# Reading an antibody interface on a DUF995 protein, swap by swap

The target, a DUF995 domain-containing protein from Alphaproteobacteria: MLKYLSLVLLFVSTTVFAESKIETEKLTKAEINSVLIDHTYPLGGKELKKSKGAMYFSSDGTLELIWEGKRGTGKWKAESKSRFCYSQTLWSGKECITLLRNKTDGGFIHVFEGQTRVLKEGAIEKGNKI

The starting antibody Fv: VH: QVQLLESGAELARPGASVKLSCKASGYTSTSNSRQWVRQRPGQGLEWIGAIYPRRGSLRYSQKFKGKATLTADTSSSTASMQLSSLASEDSAVYYCARDIDDMGYWGQGTSVTVSS VL: DIQMTQSPSSLSASLGGKVTITCKANQDVHDFVAWYQHKPGKGPRLLIYYADKLHSGISSRFSGSGSGRDYSFSISNLEPEDAATYYCLQYFGMPFTFGGGTKLEIK

A model of the two together, with the target as the first chain:
Amino acid sequence: MLKYLSLVLLFVSTTVFAESKIETEKLTKAEINSVLIDHTYPLGGKELKKSKGAMYFSSDGTLELIWEGKRGTGKWKAESKSRFCYSQTLWSGKECITLLRNKTDGGFIHVFEGQTRVLKEGAIEKGNKI
Amino acid sequence: QVQLLESGAELARPGASVKLSCKASGYTSTSNSRQWVRQRPGQGLEWIGAIYPRRGSLRYSQKFKGKATLTADTSSSTASMQLSSLASEDSAVYYCARDIDDMGYWGQGTSVTVSS
Amino acid sequence: DIQMTQSPSSLSASLGGKVTITCKANQDVHDFVAWYQHKPGKGPRLLIYYADKLHSGISSRFSGSGSGRDYSFSISNLEPEDAATYYCLQYFGMPFTFGGGTKLEIK
Repeated sequence: MLKYLSLVLLFVSTTVFAESKIETEKLTKAEINSVLIDHTYPLGGKELKKSKGAMYFSSDGTLELIWEGKRGTGKWKAESKSRFCYSQTLWSGKECITLLRNKTDGGFIHVFEGQTRVLKEGAIEKGNKI
Repeated sequence: QVQLLESGAELARPGASVKLSCKASGYTSTSNSRQWVRQRPGQGLEWIGAIYPRRGSLRYSQKFKGKATLTADTSSSTASMQLSSLASEDSAVYYCARDIDDMGYWGQGTSVTVSS
Repeated sequence: DIQMTQSPSSLSASLGGKVTITCKANQDVHDFVAWYQHKPGKGPRLLIYYADKLHSGISSRFSGSGSGRDYSFSISNLEPEDAATYYCLQYFGMPFTFGGGTKLEIK
């Protein structure tokens, strides 16, 4: 009688290893530009209403920033492999965000400084919302 | 030209605490973000944790929760790590790194020796 | 935690030659892989970041490639000063984790 690990172990293994996987796709420079130009990007949160700040990106490579109520301006540029970089007046140093398309749920995955955030469809809003 | 100046070597007894410091110099950075890494004798590199003062964020490897305490003083561009309840396994070289260019700038390391 | 399996653990090569070191992650790390050179008594030196980007001031003899879980690092035209231990690092997710290291000897 074949009773070693057949159905019971498979059932337990299926339960233990049943997990959701998020599939992602890298964006090109052109796709990064399309997502960001004339859009407002949430910072310190998953959506503008509940975030610590935001960035608005202009086609001329400039940006406007708000962070914890303080306003700044800066420069930005899309890079290859799903990345864009910026610098701005509220603090020094160049910072780069990786933005991946979320193929599983729509929207994007924001990756910065070893942290990820799920940006649902519509979280990056058209127009200057600062 | 960017330099991270780490504090000097430490010799400590079991159960003591030490505080290591890491000061940025060469040009001004207001981020004051720092990563901390150690290397025990004959071992590879281990990530301890990071402090991100602008974001108000602290992150520790689970192994170092309760062992390491990270702080930063933005006015002096200095980050510190306190190691508490020292044991012989805490003997290592401890490095700090700045979060610029994906951790491109590192200190020379601080040796901590815990002897019984 | 994300694990990085680095191989080989040691290797010996001739001046002017080329070596390749690999790291395999136990999950997708989305190109968040860096490569470091480490010599005794010094802090680690960043060579490559974001899988294939050369850090400022680093010789183009160093290169990186890979995606997903599989990453490679190469040194061409080996010089005596390339003798060191090399580490990969994933920095996609915390805790950040290093590979076990590769000790390179130049014979």

The site combines strands and loops. VH faces the target's Trp91, Glu95, Phe112 and Glu113, while VL meets the basic Lys26, Lys81 and Arg83, along with Thr98 and Val111. Binder residues carry a VH or VL label throughout, and unlabelled residues are the target's. Numbering runs sequentially along each chain rather than following an antibody scheme.

All structures and binding outcomes here are computed, and none has been measured. Each candidate is built on the baseline, the best design so far, and compared with it.

## The VH loops from Trp91 to Gln115

Q: Does VH S57I leave the antibody binding better or worse than the baseline?

A: Better, by prediction. In CDR-H2, VH Ser57 only grazes Gln115, whereas isoleucine packs against both Gln115 and Glu113. The larger nonpolar side chain probably fills space that serine leaves open, though the pose also shifts and rearranges neighbouring contacts. This candidate becomes the baseline.

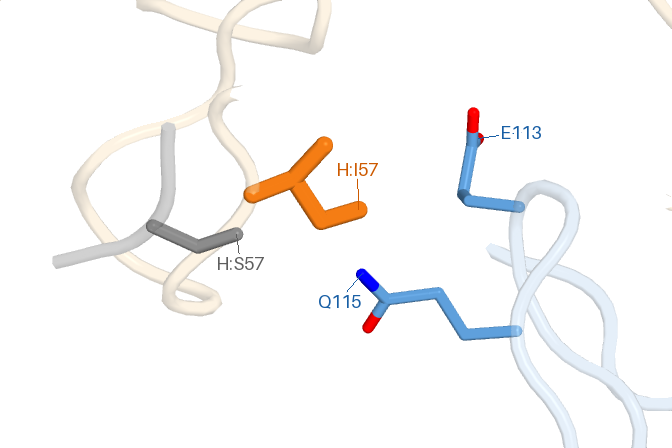
VH S57I beside Glu113 and Gln115, with the old side chain in gray, the new one in orange and target residues in blue. Each close-up shows one of several predicted models, with close polar atoms joined by dashes; the discussion ignores those that don't recur across predictions.

Q: Does VH T30N/R55K weaken or strengthen the association?

A: Neither, in the model. VH Asn30 trades threonine's hydrogen bond to the Ser92 backbone for packing on Trp91. VH Lys55 keeps Phe112 but loses arginine's packing on Trp67, hydrogen bond to Tyr86 and salt bridge with Glu95. In the shifted pose, VH Arg54 takes over Trp67 and Glu95, which may compensate. The baseline stays.

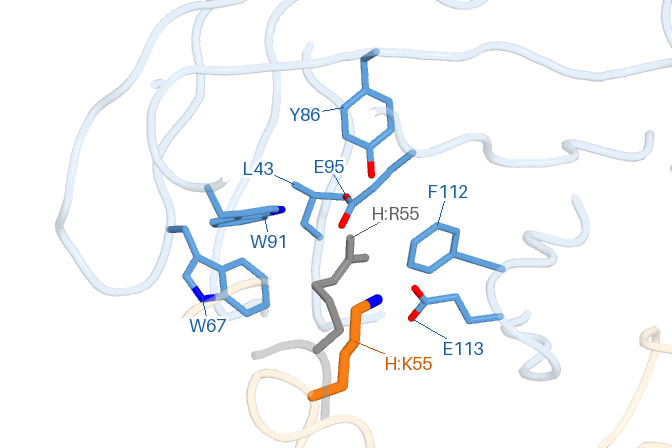
VH R55K among Trp67, Tyr86, Glu95 and Phe112.

## The VL loops around Lys81 and Val111

Q: If we introduce VL Y50V, should we expect an improvement?

A: No, expect a large decline. VL Tyr50, in CDR-L2, packs on Lys81 and Arg83 and hydrogen-bonds with Lys81. Valine hardly reaches either, and the pose moves. A broad aromatic ring likely suits these long basic side chains better than a short, branched group.

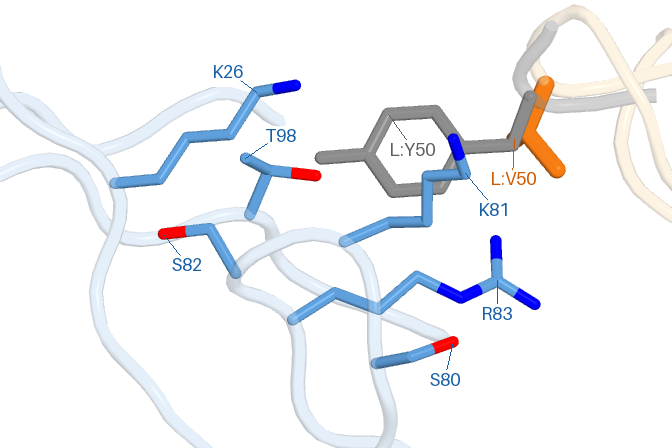
VL Y50V near Lys81, Arg83 and Thr98.

Q: What does VL F92Y/G93S do to affinity?

A: It lowers predicted affinity. In CDR-L3, VL Tyr92 packs on Val111 and Thr116 just as phenylalanine does, and VL Ser93 brushes Gly114 just as glycine does. The contacts don't explain the decline, and neither swap can be singled out.

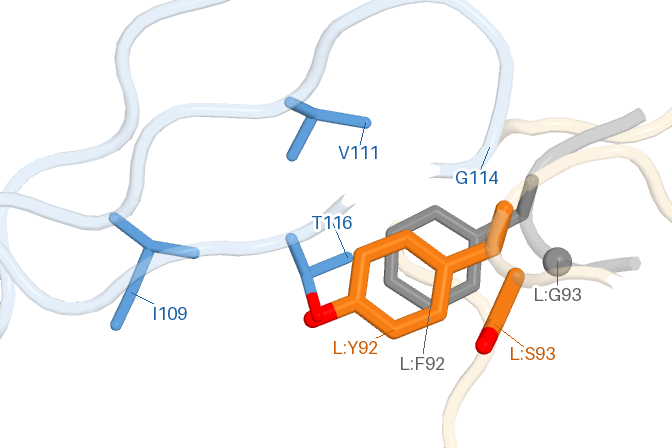
VL F92Y/G93S beside Val111, Gly114 and Thr116.

Q: Is binding better or worse with VL H30Y/F92T?

A: Far worse, the prediction says, with no reliable pose for the complex. In the baseline, VL His30 hydrogen-bonds to Thr24 and packs on Thr24 and Leu100, while VL Phe92 covers Val111 and Thr116. Tyrosine may be too bulky for the first spot, or threonine too small for the second.

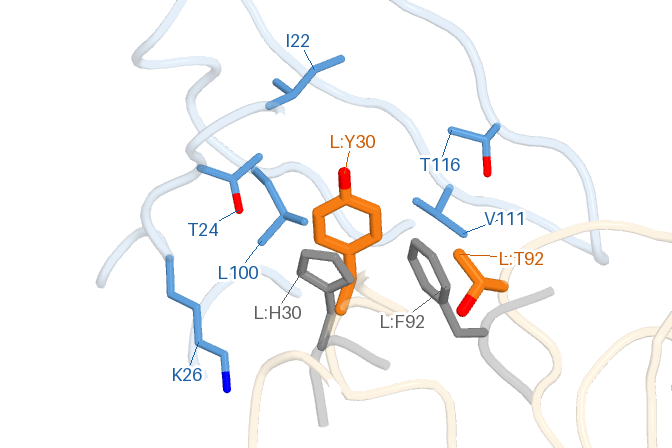
VL H30Y/F92T with Thr24, Leu100, Val111 and Thr116.

Q: Does VL Y49L/F92H weaken or strengthen the association?

A: It is predicted to weaken it sharply, and the antibody again cannot be placed with confidence. VL Tyr49 is a framework residue that only skims Arg83, though it might support its loop. Histidine at VL 92 is smaller and more polar than phenylalanine, plausibly a poorer partner for Val111. Either swap could be responsible.

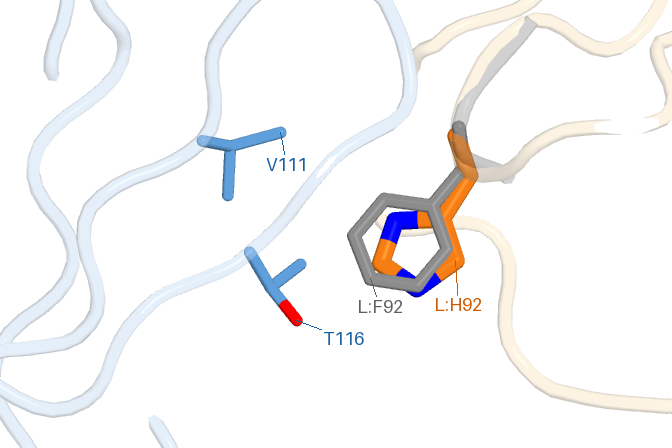
VL F92H near Val111 and Thr116, with the variant laid onto the earlier design's pose.

Q: Should we expect VL D31S to improve the binder?

A: No, expect a steep decline, with no dependable pose. VL Asp31, in CDR-L1, forms salt bridges with both Lys26 and Lys81. Neutral serine can form neither, which suggests that this one negative charge helps hold VL in place.

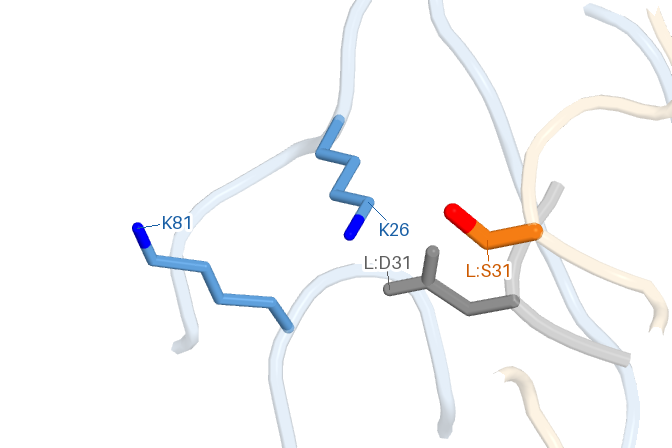
VL D31S with Lys26 and Lys81.

Q: What happens to affinity with VH I57S/VL D31S?

A: Computed affinity falls a long way, and no convincing pose emerges. This candidate gives up the isoleucine that packs on Glu113 and Gln115, as well as the aspartate that bridges the lysines. VL D31S alone already loses the pose, so we learn little more about VH 57.

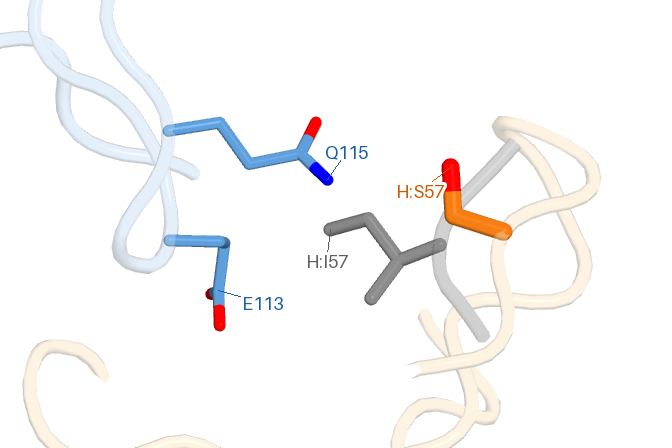
VH I57S near Glu113 and Gln115, with the variant laid onto the earlier design's pose.

## The VH loops around Glu95

Q: Does VH Y52F/I100V bind better or worse than the baseline?

A: Better, according to the model. VH Tyr52 hydrogen-bonds to Trp91 and Glu95 and packs on Glu95 and Phe112. Phenylalanine, lacking the hydroxyl, rests on Glu113 in a shifted pose. In CDR-H3, VH Ile100 has no consistent target contact, and valine just grazes Glu113.

Meanwhile, VH Arg54 gains Trp67 packing and a Glu95 salt bridge, and VL Tyr50 gains a hydrogen bond to Thr98. This resettling may be the benefit, but neither swap is tested alone. Both enter the baseline.

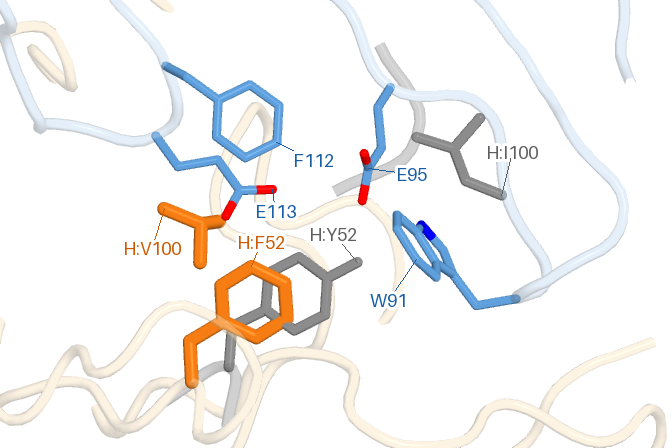
VH Y52F/I100V with Trp91, Glu95, Phe112 and Glu113.

Q: Does VH R54K weaken or strengthen the association?

A: It weakens the modelled association greatly. VH Arg54 packs on Trp67 and Trp91 and pairs with Glu95, while lysine keeps only faint contact with Trp67 as the pose shifts. The charge is the same, so the likely difference is arginine's reach and its flat guanidinium group, which lies well against aromatic rings.

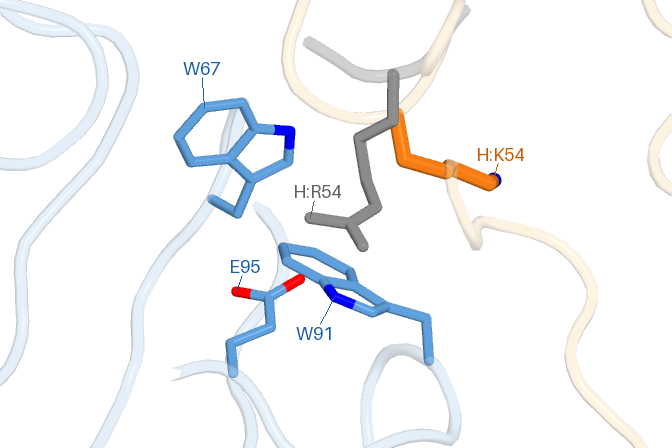
VH R54K beside Trp67, Trp91 and Glu95.

## CDR-H3 and VL around Arg83 and Thr98

Q: If we introduce VL Y50Q, is an improvement likely?

A: No, a large decline is predicted. Glutamine can form hydrogen bonds, yet it reproduces none of VL Tyr50's bonds with Lys81 and Thr98. It scarcely meets Lys81 or Arg83, and the pose shifts. Polarity seems no better a substitute for the ring than valine's small nonpolar surface.

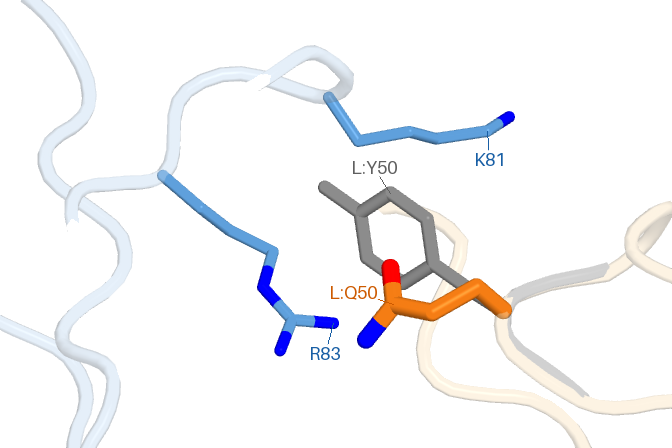
VL Y50Q near Lys81 and Arg83, with the old binder laid onto the new pose.

Q: What does VH D101W do to affinity?

A: It lowers expected affinity substantially. VH Asp101 forms a salt bridge with Arg83, and tryptophan exchanges this for packing on Lys94 and Cys96. The salt bridge from VL Lys53 to Glu79 also disappears. The added bulk apparently cannot make up for the lost charge pairing.

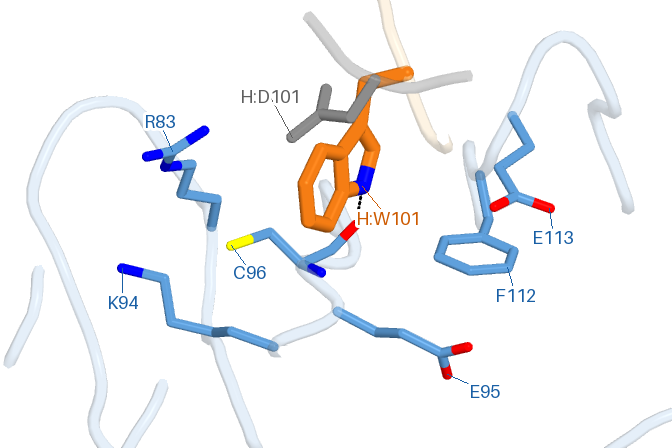
VH D101W among Arg83, Lys94 and Cys96.

Q: Does VL F32N leave binding better or worse?

A: Better, as computed. VL Phe32 packs on Thr98 and Val111, whereas the smaller asparagine hydrogen-bonds to Thr98. Across the interface, VH Thr30 gains hydrogen bonds to Ser92 and VH Ser31 packs on Trp91, although VH Arg54 loses its Trp67 packing and Glu95 salt bridge. A compact polar partner may suit Thr98 and let VH settle differently. The swap joins the baseline.

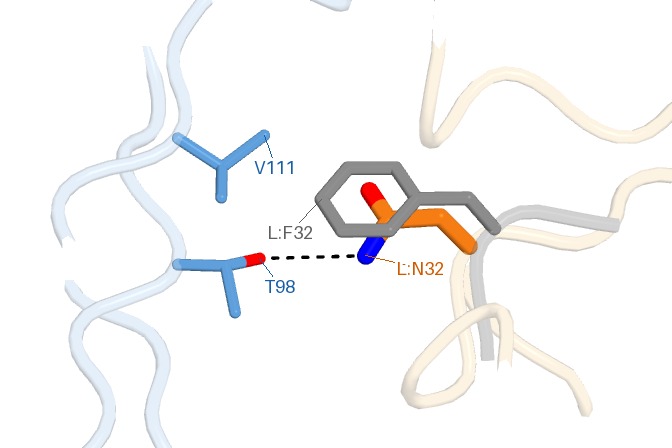
VL F32N beside Thr98 and Val111.

Q: Does VH D102R weaken or strengthen the association?

A: It weakens it, by prediction. VH Asp102 packs on Gly93 and Lys94 and hydrogen-bonds to the Lys94 backbone. Arginine loses these contacts and brings its positive charge near Arg83, where repulsion is a plausible cost.

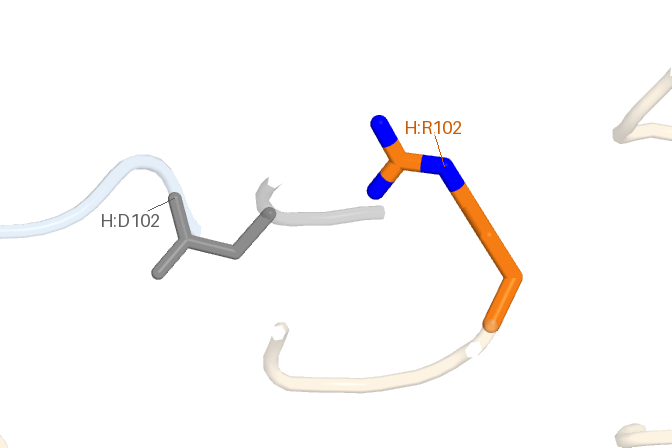
VH D102R, with the old binder laid onto the new pose and no target residue close enough to draw.

Q: Should we expect the binder to improve with VL Y50A/G93S?

A: No, expect a severe decline, with no trustworthy pose. Alanine removes the VL Tyr50 side chain that engages Lys81, Arg83 and Thr98, while VL Gly93 has only glancing contact with Gly114. The other VL 50 swaps make the missing tyrosine the likelier cause, but serine may contribute.

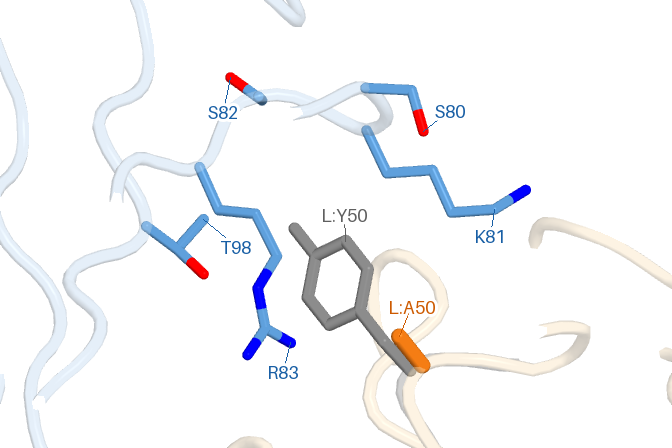
VL Y50A near Lys81, Arg83 and Thr98.

## The whole interface

The best design carries VH Y52F/S57I/I100V and VL F32N. It is predicted to bind far better than the starting antibody, with a confidently modelled interface.

Its sequence: VH: QVQLLESGAELARPGASVKLSCKASGYTSTSNSRQWVRQRPGQGLEWIGAIFPRRGILRYSQKFKGKATLTADTSSSTASMQLSSLASEDSAVYYCARDVDDMGYWGQGTSVTVSS VL: DIQMTQSPSSLSASLGGKVTITCKANQDVHDNVAWYQHKPGKGPRLLIYYADKLHSGISSRFSGSGSGRDYSFSISNLEPEDAATYYCLQYFGMPFTFGGGTKLEIK

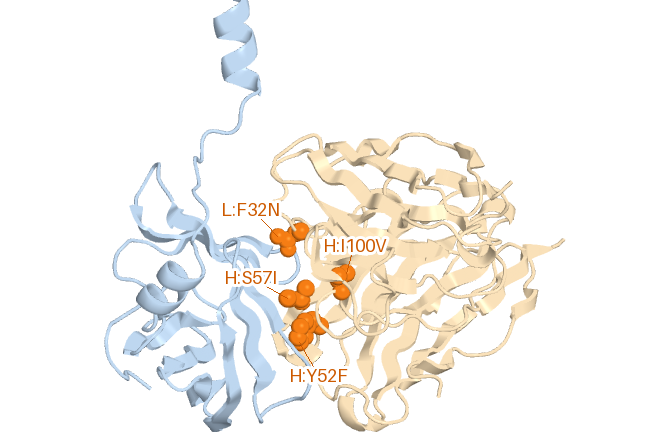
The final complex, with the target in pale blue, the binder in pale orange and side chains that differ from the start as orange spheres.

What does this target want from a binder? Along its basic patch, the predictions favor acidic partners: VL Asp31 for Lys26 and Lys81, and VH Asp101 for Arg83, with VH Asp102 against the Lys94 backbone. They also favor tyrosine at VL 50, which both packs and hydrogen-bonds, and a small polar asparagine at VL 32 for Thr98. Phenylalanine remains the preferred choice at VL 92, over Val111, though its replacements are only tested alongside other swaps.

Around CDR-H2, the predictions favor arginine at VH 54 beside Trp91 and nonpolar bulk at VH 57 against Phe112 and Gln115. Phenylalanine at VH 52 and valine at VH 100 are supported as a pair. The changes to avoid are removing the VL 50 ring, neutralizing VL 31, trading VH Asp101 for bulk, placing positive charge near Arg83 and treating lysine as a stand-in for VH Arg54.